# Fitting a minibinder to 2-keto-3-deoxygluconate permease

How does a small protein hold on to a surface where glycines and alanines lie among hydrophobic, polar and charged side chains? It has to cover nonpolar patches without cutting polar groups off from both water and partners. That is the problem posed by this site on 2-keto-3-deoxygluconate permease from Streptococcus.

The target sequence, possibly a single domain: MAVSHISFLTKDTDKPTDLIAAIGAIDWGAGQFLVKRLLSGNLDQNDVVIVLTTSNGDLMGFVALLKHDIADLSYEGPYLSTLYVVPSYRSQGLSRQLITLVEEAAQVRDYHEIYTITRHQGLYEKYGFTFLEDIKDQFGRDMRLLRKSLVD

The starting binder, 70 residues long: NPYGDQRKMTPEEVKEATDVFIEFMKAPGISPHIKELGALAFAVVLKNGNKYFADIVVDFMKEEIRKAAQ

Predicted structure:
């Protein structure tokens, strides 16, 4: 595994042009929506996008910690959102690394819990997330809401 | 759909986005860093032709033009 840099993009970070363009180049609506947040500054104070790159600056993967995700829920967040690993770097433990990093970012921000909204079965459960309920997101898609405690 | 219209752009839409890009690059009050960001993002627009991402980039450029005019 050749992860060389970990970048933390917040609402106050100078906008890293190459990273934003690389995320936007992925033909994936969720990633492009994340670019919209980064370009517009529509991020909460504690929001962060965590990006992994090679020594050459090639994108390997990313994940976001977001106070608000795309579902209209009574849960206060924050959310693990927009987890992506570039296909050529998959099956090398990068999803685990990104999940660990976003949980640590949430703990440093004094969050006591973290949520995720996903169609995956089993992925987040092996990292200690527990199923809460089936939900509809704001656009009517069937999704699963999961939660993990970040405290004892 | 939270991710908008994922279709390819029409030639007319590409022309309209390009016109905004030209105005953006000519605007005197936009920093070099922001111009670099817009140029790289617009290069992605031209390469992929995705309408959803194009709208994101066009809206960004329009907002920066508006802010520079204040």

Every structure and effect described here is computed rather than measured. Each mutant is built from and compared with the reference, the best design so far.

## P2W, L40Y and I56Q

Would these substitutions tighten or loosen the grip on the target?

Result: Loosen it greatly, by prediction. In the starting binder, loop residue Pro2 rests on target Phe139, Leu40 of helix 2 on Thr17, and Ile56 of helix 3 on Gln32 and Lys36. With all three made bulkier or more polar, the mutant cannot be placed reliably, and no single substitution can be blamed.

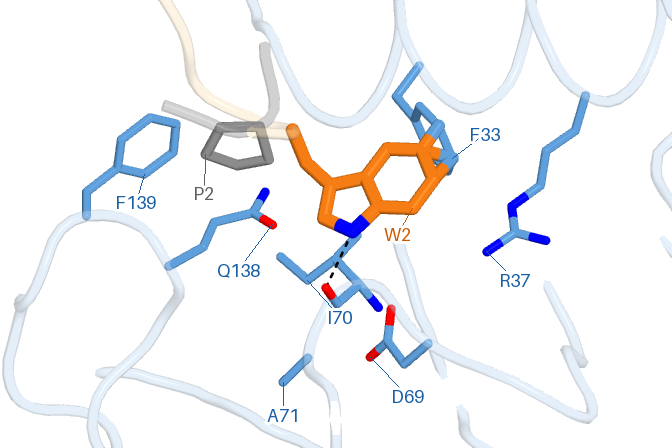
P2W near target Phe33 and Phe139, with the old side chain gray, the new one orange and target residues blue. Only one of the repeated predictions is pictured each time, with dashes for its possible hydrogen bonds; a bond that most other predictions lack is treated as absent in the text.

## L37Y and F53Y

Would this mutant outcompete the reference for the target?

Result: Plausibly not; they look evenly matched in the prediction. Binder Tyr37 keeps leucine's contacts with target Thr17, Ile20 and Leu39, trading Lys15 for Ala21. Binder Tyr53 still covers target Gly24 and Gln32 but leaves Val35. Both rings seem to be accommodated, though some neighbouring contacts lapse, and neither is kept.

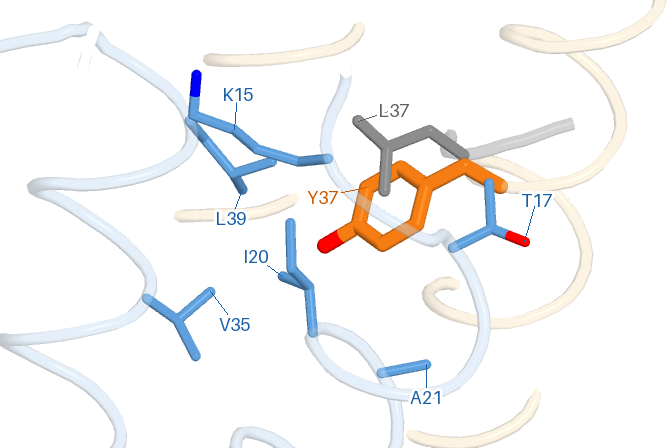
L37Y beside target Thr17, Ile20, Ala21 and Leu39.

## N48D

Might the N48D mutant be expected to bind more poorly?

Result: Yes, far poorer binding is expected. Binder Asn48, in helix 2, only grazes target Gly24 and Ala25, yet with aspartate no dependable complex emerges. The two side chains are similar in shape, so the negative charge is the likely trouble, perhaps repelled by backbone carbonyls or the target's Asp27.

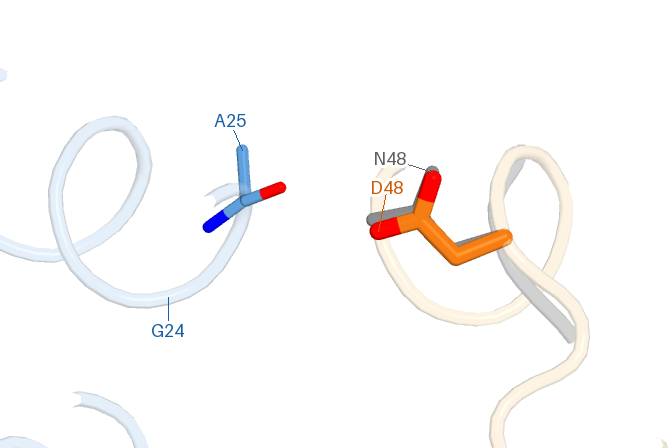
N48D beside target Gly24 and Ala25.

## N1Y and E36K

In which direction does this pair push binding?

Result: Sharply upward, as modelled. Binder residue 1 loses a faint touch on target Phe139, binder Lys36 lies against target Thr17 as the glutamate does, and binder Tyr3 gains target Ile70. Reversing a negative charge near target Asp18 may help, but the two effects are not separated. This mutant becomes the reference.

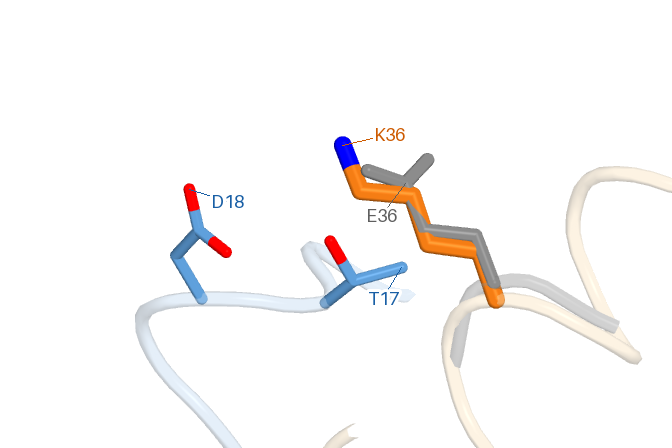
E36K beside target Thr17 and Asp18.

## N50R and F60V

Should I expect these substitutions to boost binding?

Result: No, expect a steep decline. In the reference, loop residue Asn50 brushes target Asp27 and Gln32, while Phe60 of helix 3 leans on target Leu39. The mutant's position is uncertain. Valine may be too short to reach that leucine, or arginine may crowd the loop.

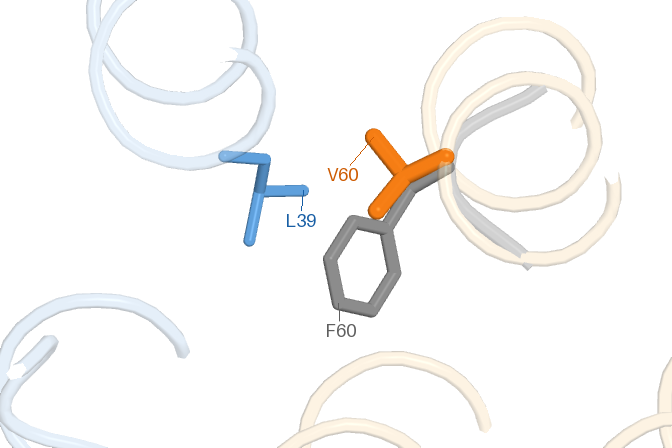
F60V near target Leu39, with the mutant laid onto the earlier design's pose.

## F53L

Would F53L strengthen or weaken the hold on the target?

Result: Weaken it severely, the prediction says. Binder Phe53, in helix 3, lies across target Gly24, Gln32 and Val35. Leucine loses Val35, and new hydrogen bonds from binder Asn48 and Asn50 do not compensate. The earlier Tyr53 mutant also loses Val35 without apparent cost, albeit alongside L37Y, so a broad aromatic face may matter more than that one contact.

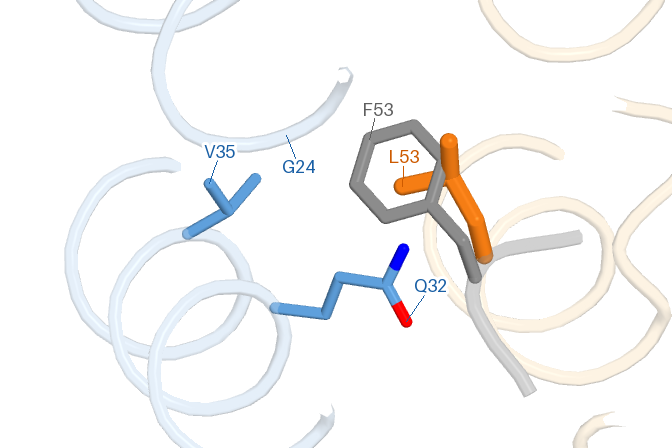
F53L among target Gly24, Gln32 and Val35.

## V14I, K36E and L40K

Would this mutant beat the reference in a contest for the target?

Result: No, it is predicted to lose. Binder residue 14 stays off the interface. Binder Glu36 and Lys40 both add hydrogen bonds to target Thr17, and Lys40 forms a salt bridge with target Asp18, while binder Leu37 loses target Lys15. The gains do not explain the decline, though polar contacts often barely repay the cost of shedding water.

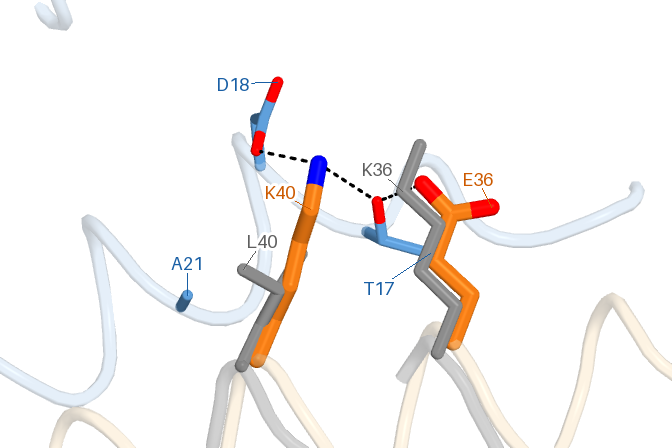
L40K and K36E beside target Thr17, Asp18 and Ala21.

## K36N

Is the K36N mutant likely to bind less well?

Result: Yes, weaker binding is expected. Binder Asn36 makes a hydrogen bond to target Thr17 in place of lysine's packing, and binder Tyr3 slips off target Ile70. This lone substitution suggests that lysine itself contributes, through its long side chain, its positive charge near target Asp18, or both.

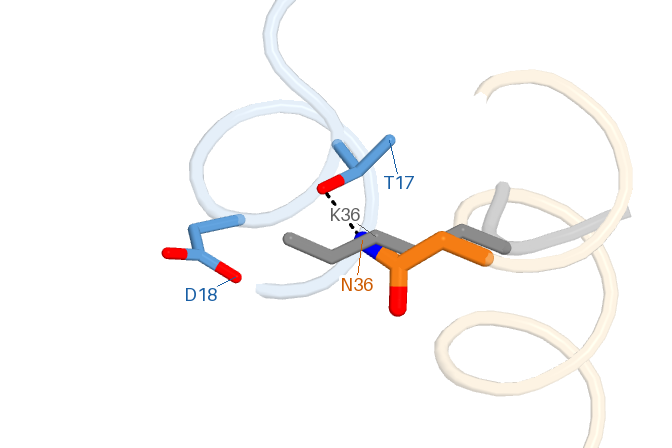
K36N next to target Thr17 and Asp18.

## L40R, Y52I and F53P

Which way do these substitutions move binding?

Result: Far downward, by computation. In the reference, binder Leu40 meets target Thr17 and Asp18, and binder Tyr52 and Phe53 both press on target Gln32. The mutant finds no convincing fit. It lacks both rings, and proline, having no backbone amide hydrogen, may also disrupt helix 3, but the causes cannot be untangled.

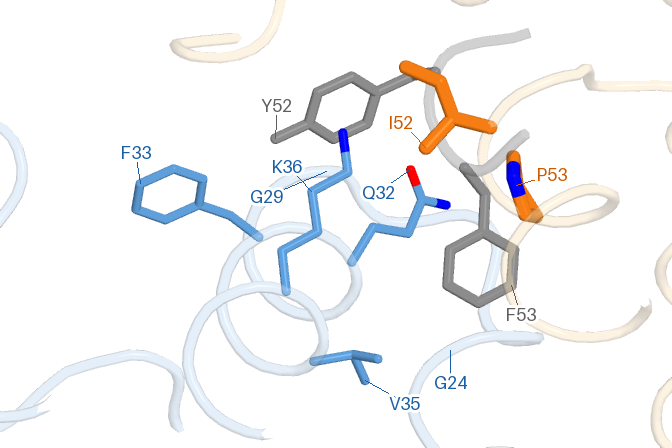
F53P and Y52I near target Gly24, Gly29, Gln32 and Val35.

## Y52D

Can I count on Y52D to improve binding?

Result: No, expect a large drop. Binder Tyr52 lies against target Gln32, and replacing it is enough to leave the binder without a reliable placement. Aspartate offers little packing surface and adds a negative charge, and either could be responsible.

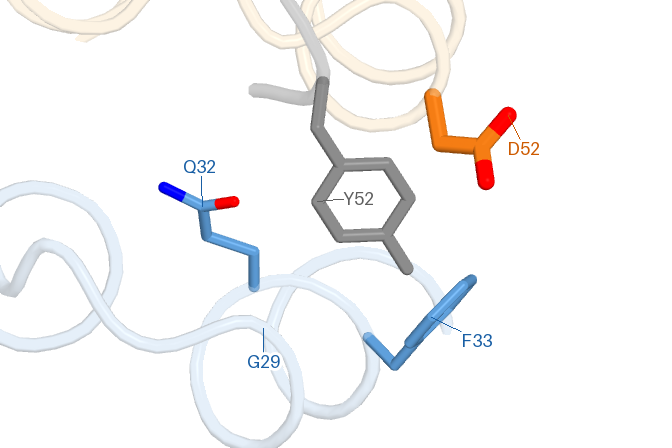
Y52D near target Gly29, Gln32 and Phe33.

## Y3I and L40I

Would this pair make the grip firmer or slacker?

Result: Much slacker, as modelled. Binder Tyr3 reaches from its loop over target Gly29, Ala30, Phe33 and Ile70, whereas isoleucine only skims that region. Binder Ile40 likewise just brushes target Thr17 and Asp18, where leucine sits snugly. Shape seems to matter beyond hydrophobicity, though either substitution could account for the loss.

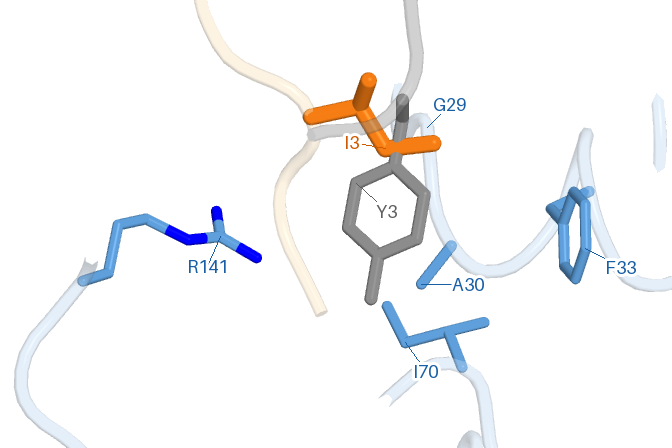
Y3I among target Gly29, Ala30, Phe33 and Ile70.

## Q6N

Would the Q6N mutant win the target from the reference?

Result: Plausibly not; their predicted binding is about equal. Binder Gln6, in the opening loop, lightly touches target Asp27, Gly29 and Gln32. The shorter asparagine makes no lasting contact, which suggests that those touches contribute little. The reference keeps glutamine.

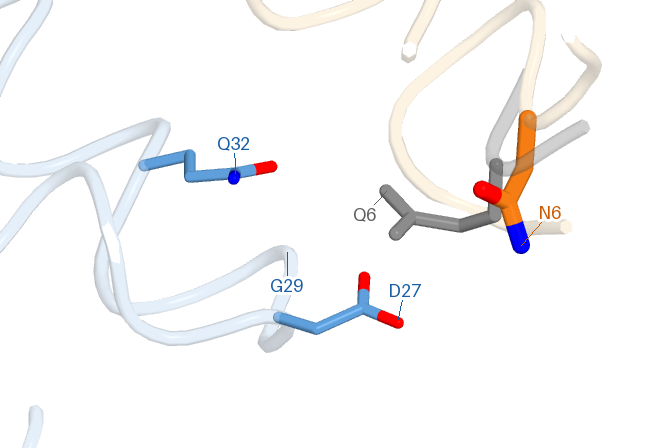
Q6N near target Asp27, Gly29 and Gln32.

## Y3H, L37I and F60V

Might this mutant be expected to hold the target more weakly?

Result: Yes, much weaker binding is expected. In the reference, binder Tyr3 covers the patch around target Phe33, while binder Leu37 and Phe60 both meet target Leu39. The mutant has no trustworthy docking position. Shrinking or reshaping all three side chains probably spoils the fit, with each one's share unknown.

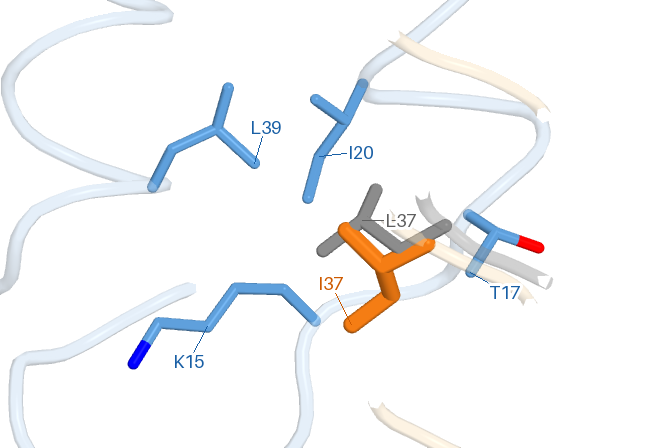
L37I beside target Lys15, Thr17, Ile20 and Leu39.

## F53A and I56M

Where do these substitutions send binding?

Result: Steeply downward, in the prediction. Binder Phe53 and Ile56, a helical turn apart, together cover target Gly24, Gln32, Val35 and Lys36, and the mutant settles into no clear arrangement. Loss of the ring would fit the F53L result, although the flexible methionine may contribute too.

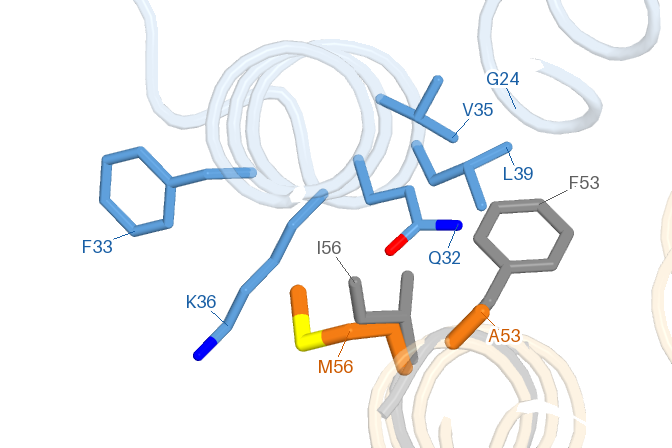
I56M and F53A near target Gly24, Gln32, Val35 and Lys36, with the mutant laid onto the earlier design's pose.

## Q6L

Should I expect stronger binding from Q6L?

Result: No, expect a major decline. Binder Leu6 retains only a faint touch on target Gln32, while binder Tyr3 gains target Phe139 and binder Asn50 gains a hydrogen bond to Gln32. These contacts do not explain the loss. Since asparagine is tolerated, this loop position may prefer a polar side chain.

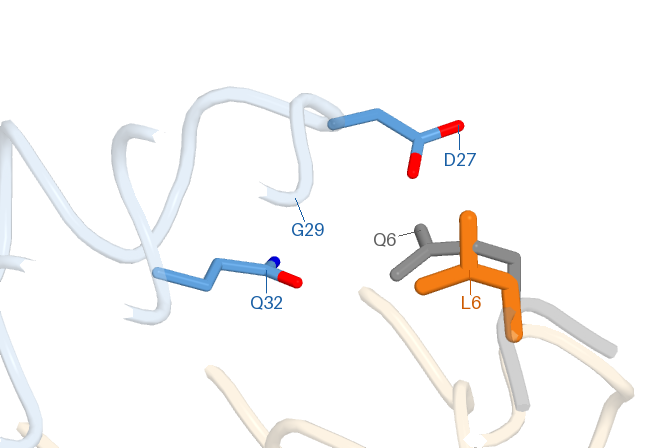
Q6L near target Asp27, Gly29 and Gln32.

## H33Q, A41L and V44T

Would these helix 2 substitutions tighten or loosen the grip?

Result: Tighten it, by prediction. Binder Gln33 keeps histidine's hydrogen bond to the backbone of target Lys15. Binder Leu41 reaches target Leu39, where alanine makes no steady contact, and Thr44 exchanges valine's packing on target Ala21 and Ala25 for light touches on Gly24 and Ala25.

Nearby, binder Leu40 shifts from target Thr17 and Asp18 to Ala21, and binder Lys36 forms a salt bridge with Asp18. The added hydrophobic contact and the charge pair are plausible reasons, but no substitution is isolated. All three pass into the new reference.

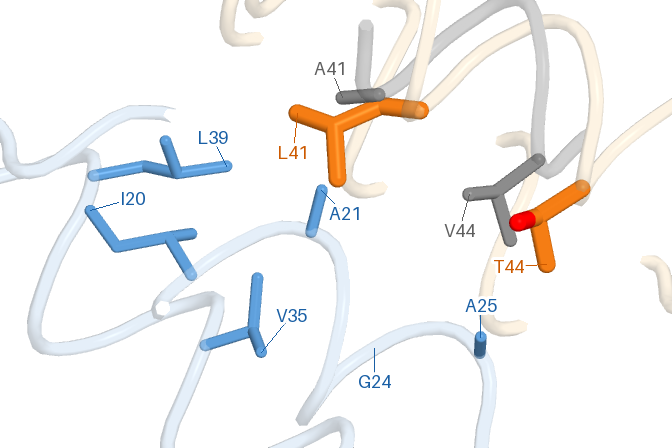
V44T and A41L near target Ala21, Gly24, Ala25 and Leu39.

## P2E

Would the P2E mutant outcompete the reference?

Result: Probably not; they are modelled as an even match. Binder Pro2 rests on target Phe139, while glutamate only grazes Phe139 and Arg141, forming no salt bridge. The proline contact appears dispensable, but the substitution brings no gain and is dropped.

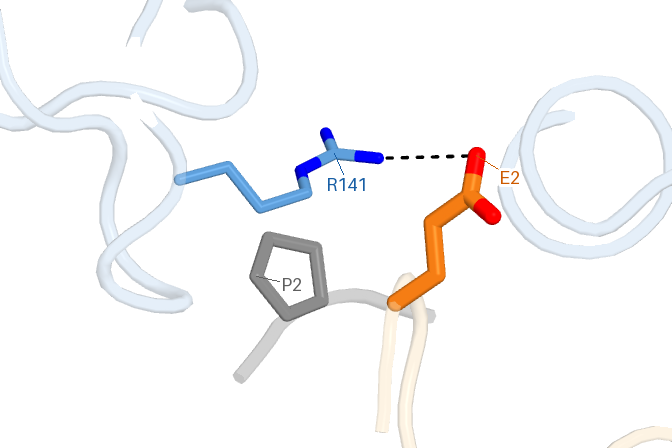
P2E near target Arg141, with the old binder laid onto the new pose.

## N48Q

Might the N48Q mutant bind the target more poorly?

Result: No; it is predicted to bind better. Binder Asn48 barely reaches target Asp27 and Gln32. Glutamine lies against Asp27 and forms hydrogen bonds to Gln32 and the backbone of target Ala25. Binder Asn50 also gains a hydrogen bond to Asp27, and binder Tyr52 settles on target Gly29. One extra methylene seems to bring a neutral amide within reach of its partners. The substitution is kept.

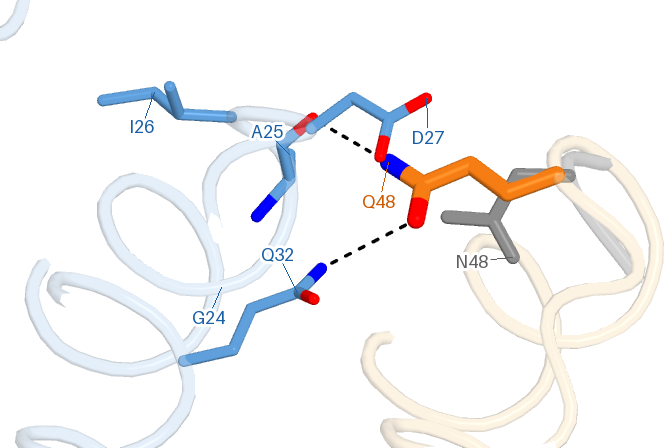
N48Q among target Ala25, Asp27 and Gln32.

## What does this target want from a binder?

The best design carries N1Y, H33Q, E36K, A41L, V44T and N48Q, and is predicted to bind far better than the start.

Its sequence: YPYGDQRKMTPEEVKEATDVFIEFMKAPGISPQIKKLGALLFATVLKQGNKYFADIVVDFMKEEIRKAAQ

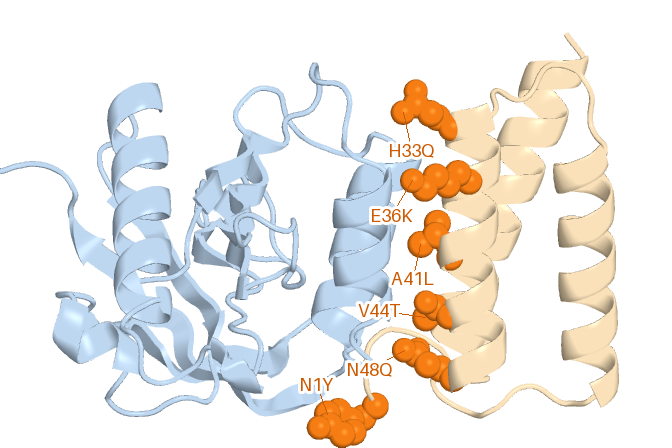
The whole final complex, with the target pale blue, the binder pale orange and side chains that differ from the start as orange spheres.

The predictions favor aromatic rings over the target's glycine-bearing surface. Binder Tyr52 and Phe53, around target Gly24, Gly29 and Gln32, have the clearest support. Binder Tyr3 covers target Phe33 and Ile70, though it is only ever changed alongside other positions. The same caution applies to the remaining hydrophobic contacts: binder Leu37, Leu41 and Phe60 around target Leu39, Leu40 on target Ala21, and Ile56 on target Gln32 and Lys36.

Among polar side chains, the predictions favor lysine at binder position 36, facing target Asp18, and glutamine at position 48, linking target Ala25 and Gln32, with binder Asn50 bonding to target Asp27. They disfavor aspartate at binder positions 48 and 52, leucine at 6 and 53, and asparagine at 36. Extra hydrogen bonds alone are a poor guide, since several mutants gain them, give up packing and are predicted to bind less well.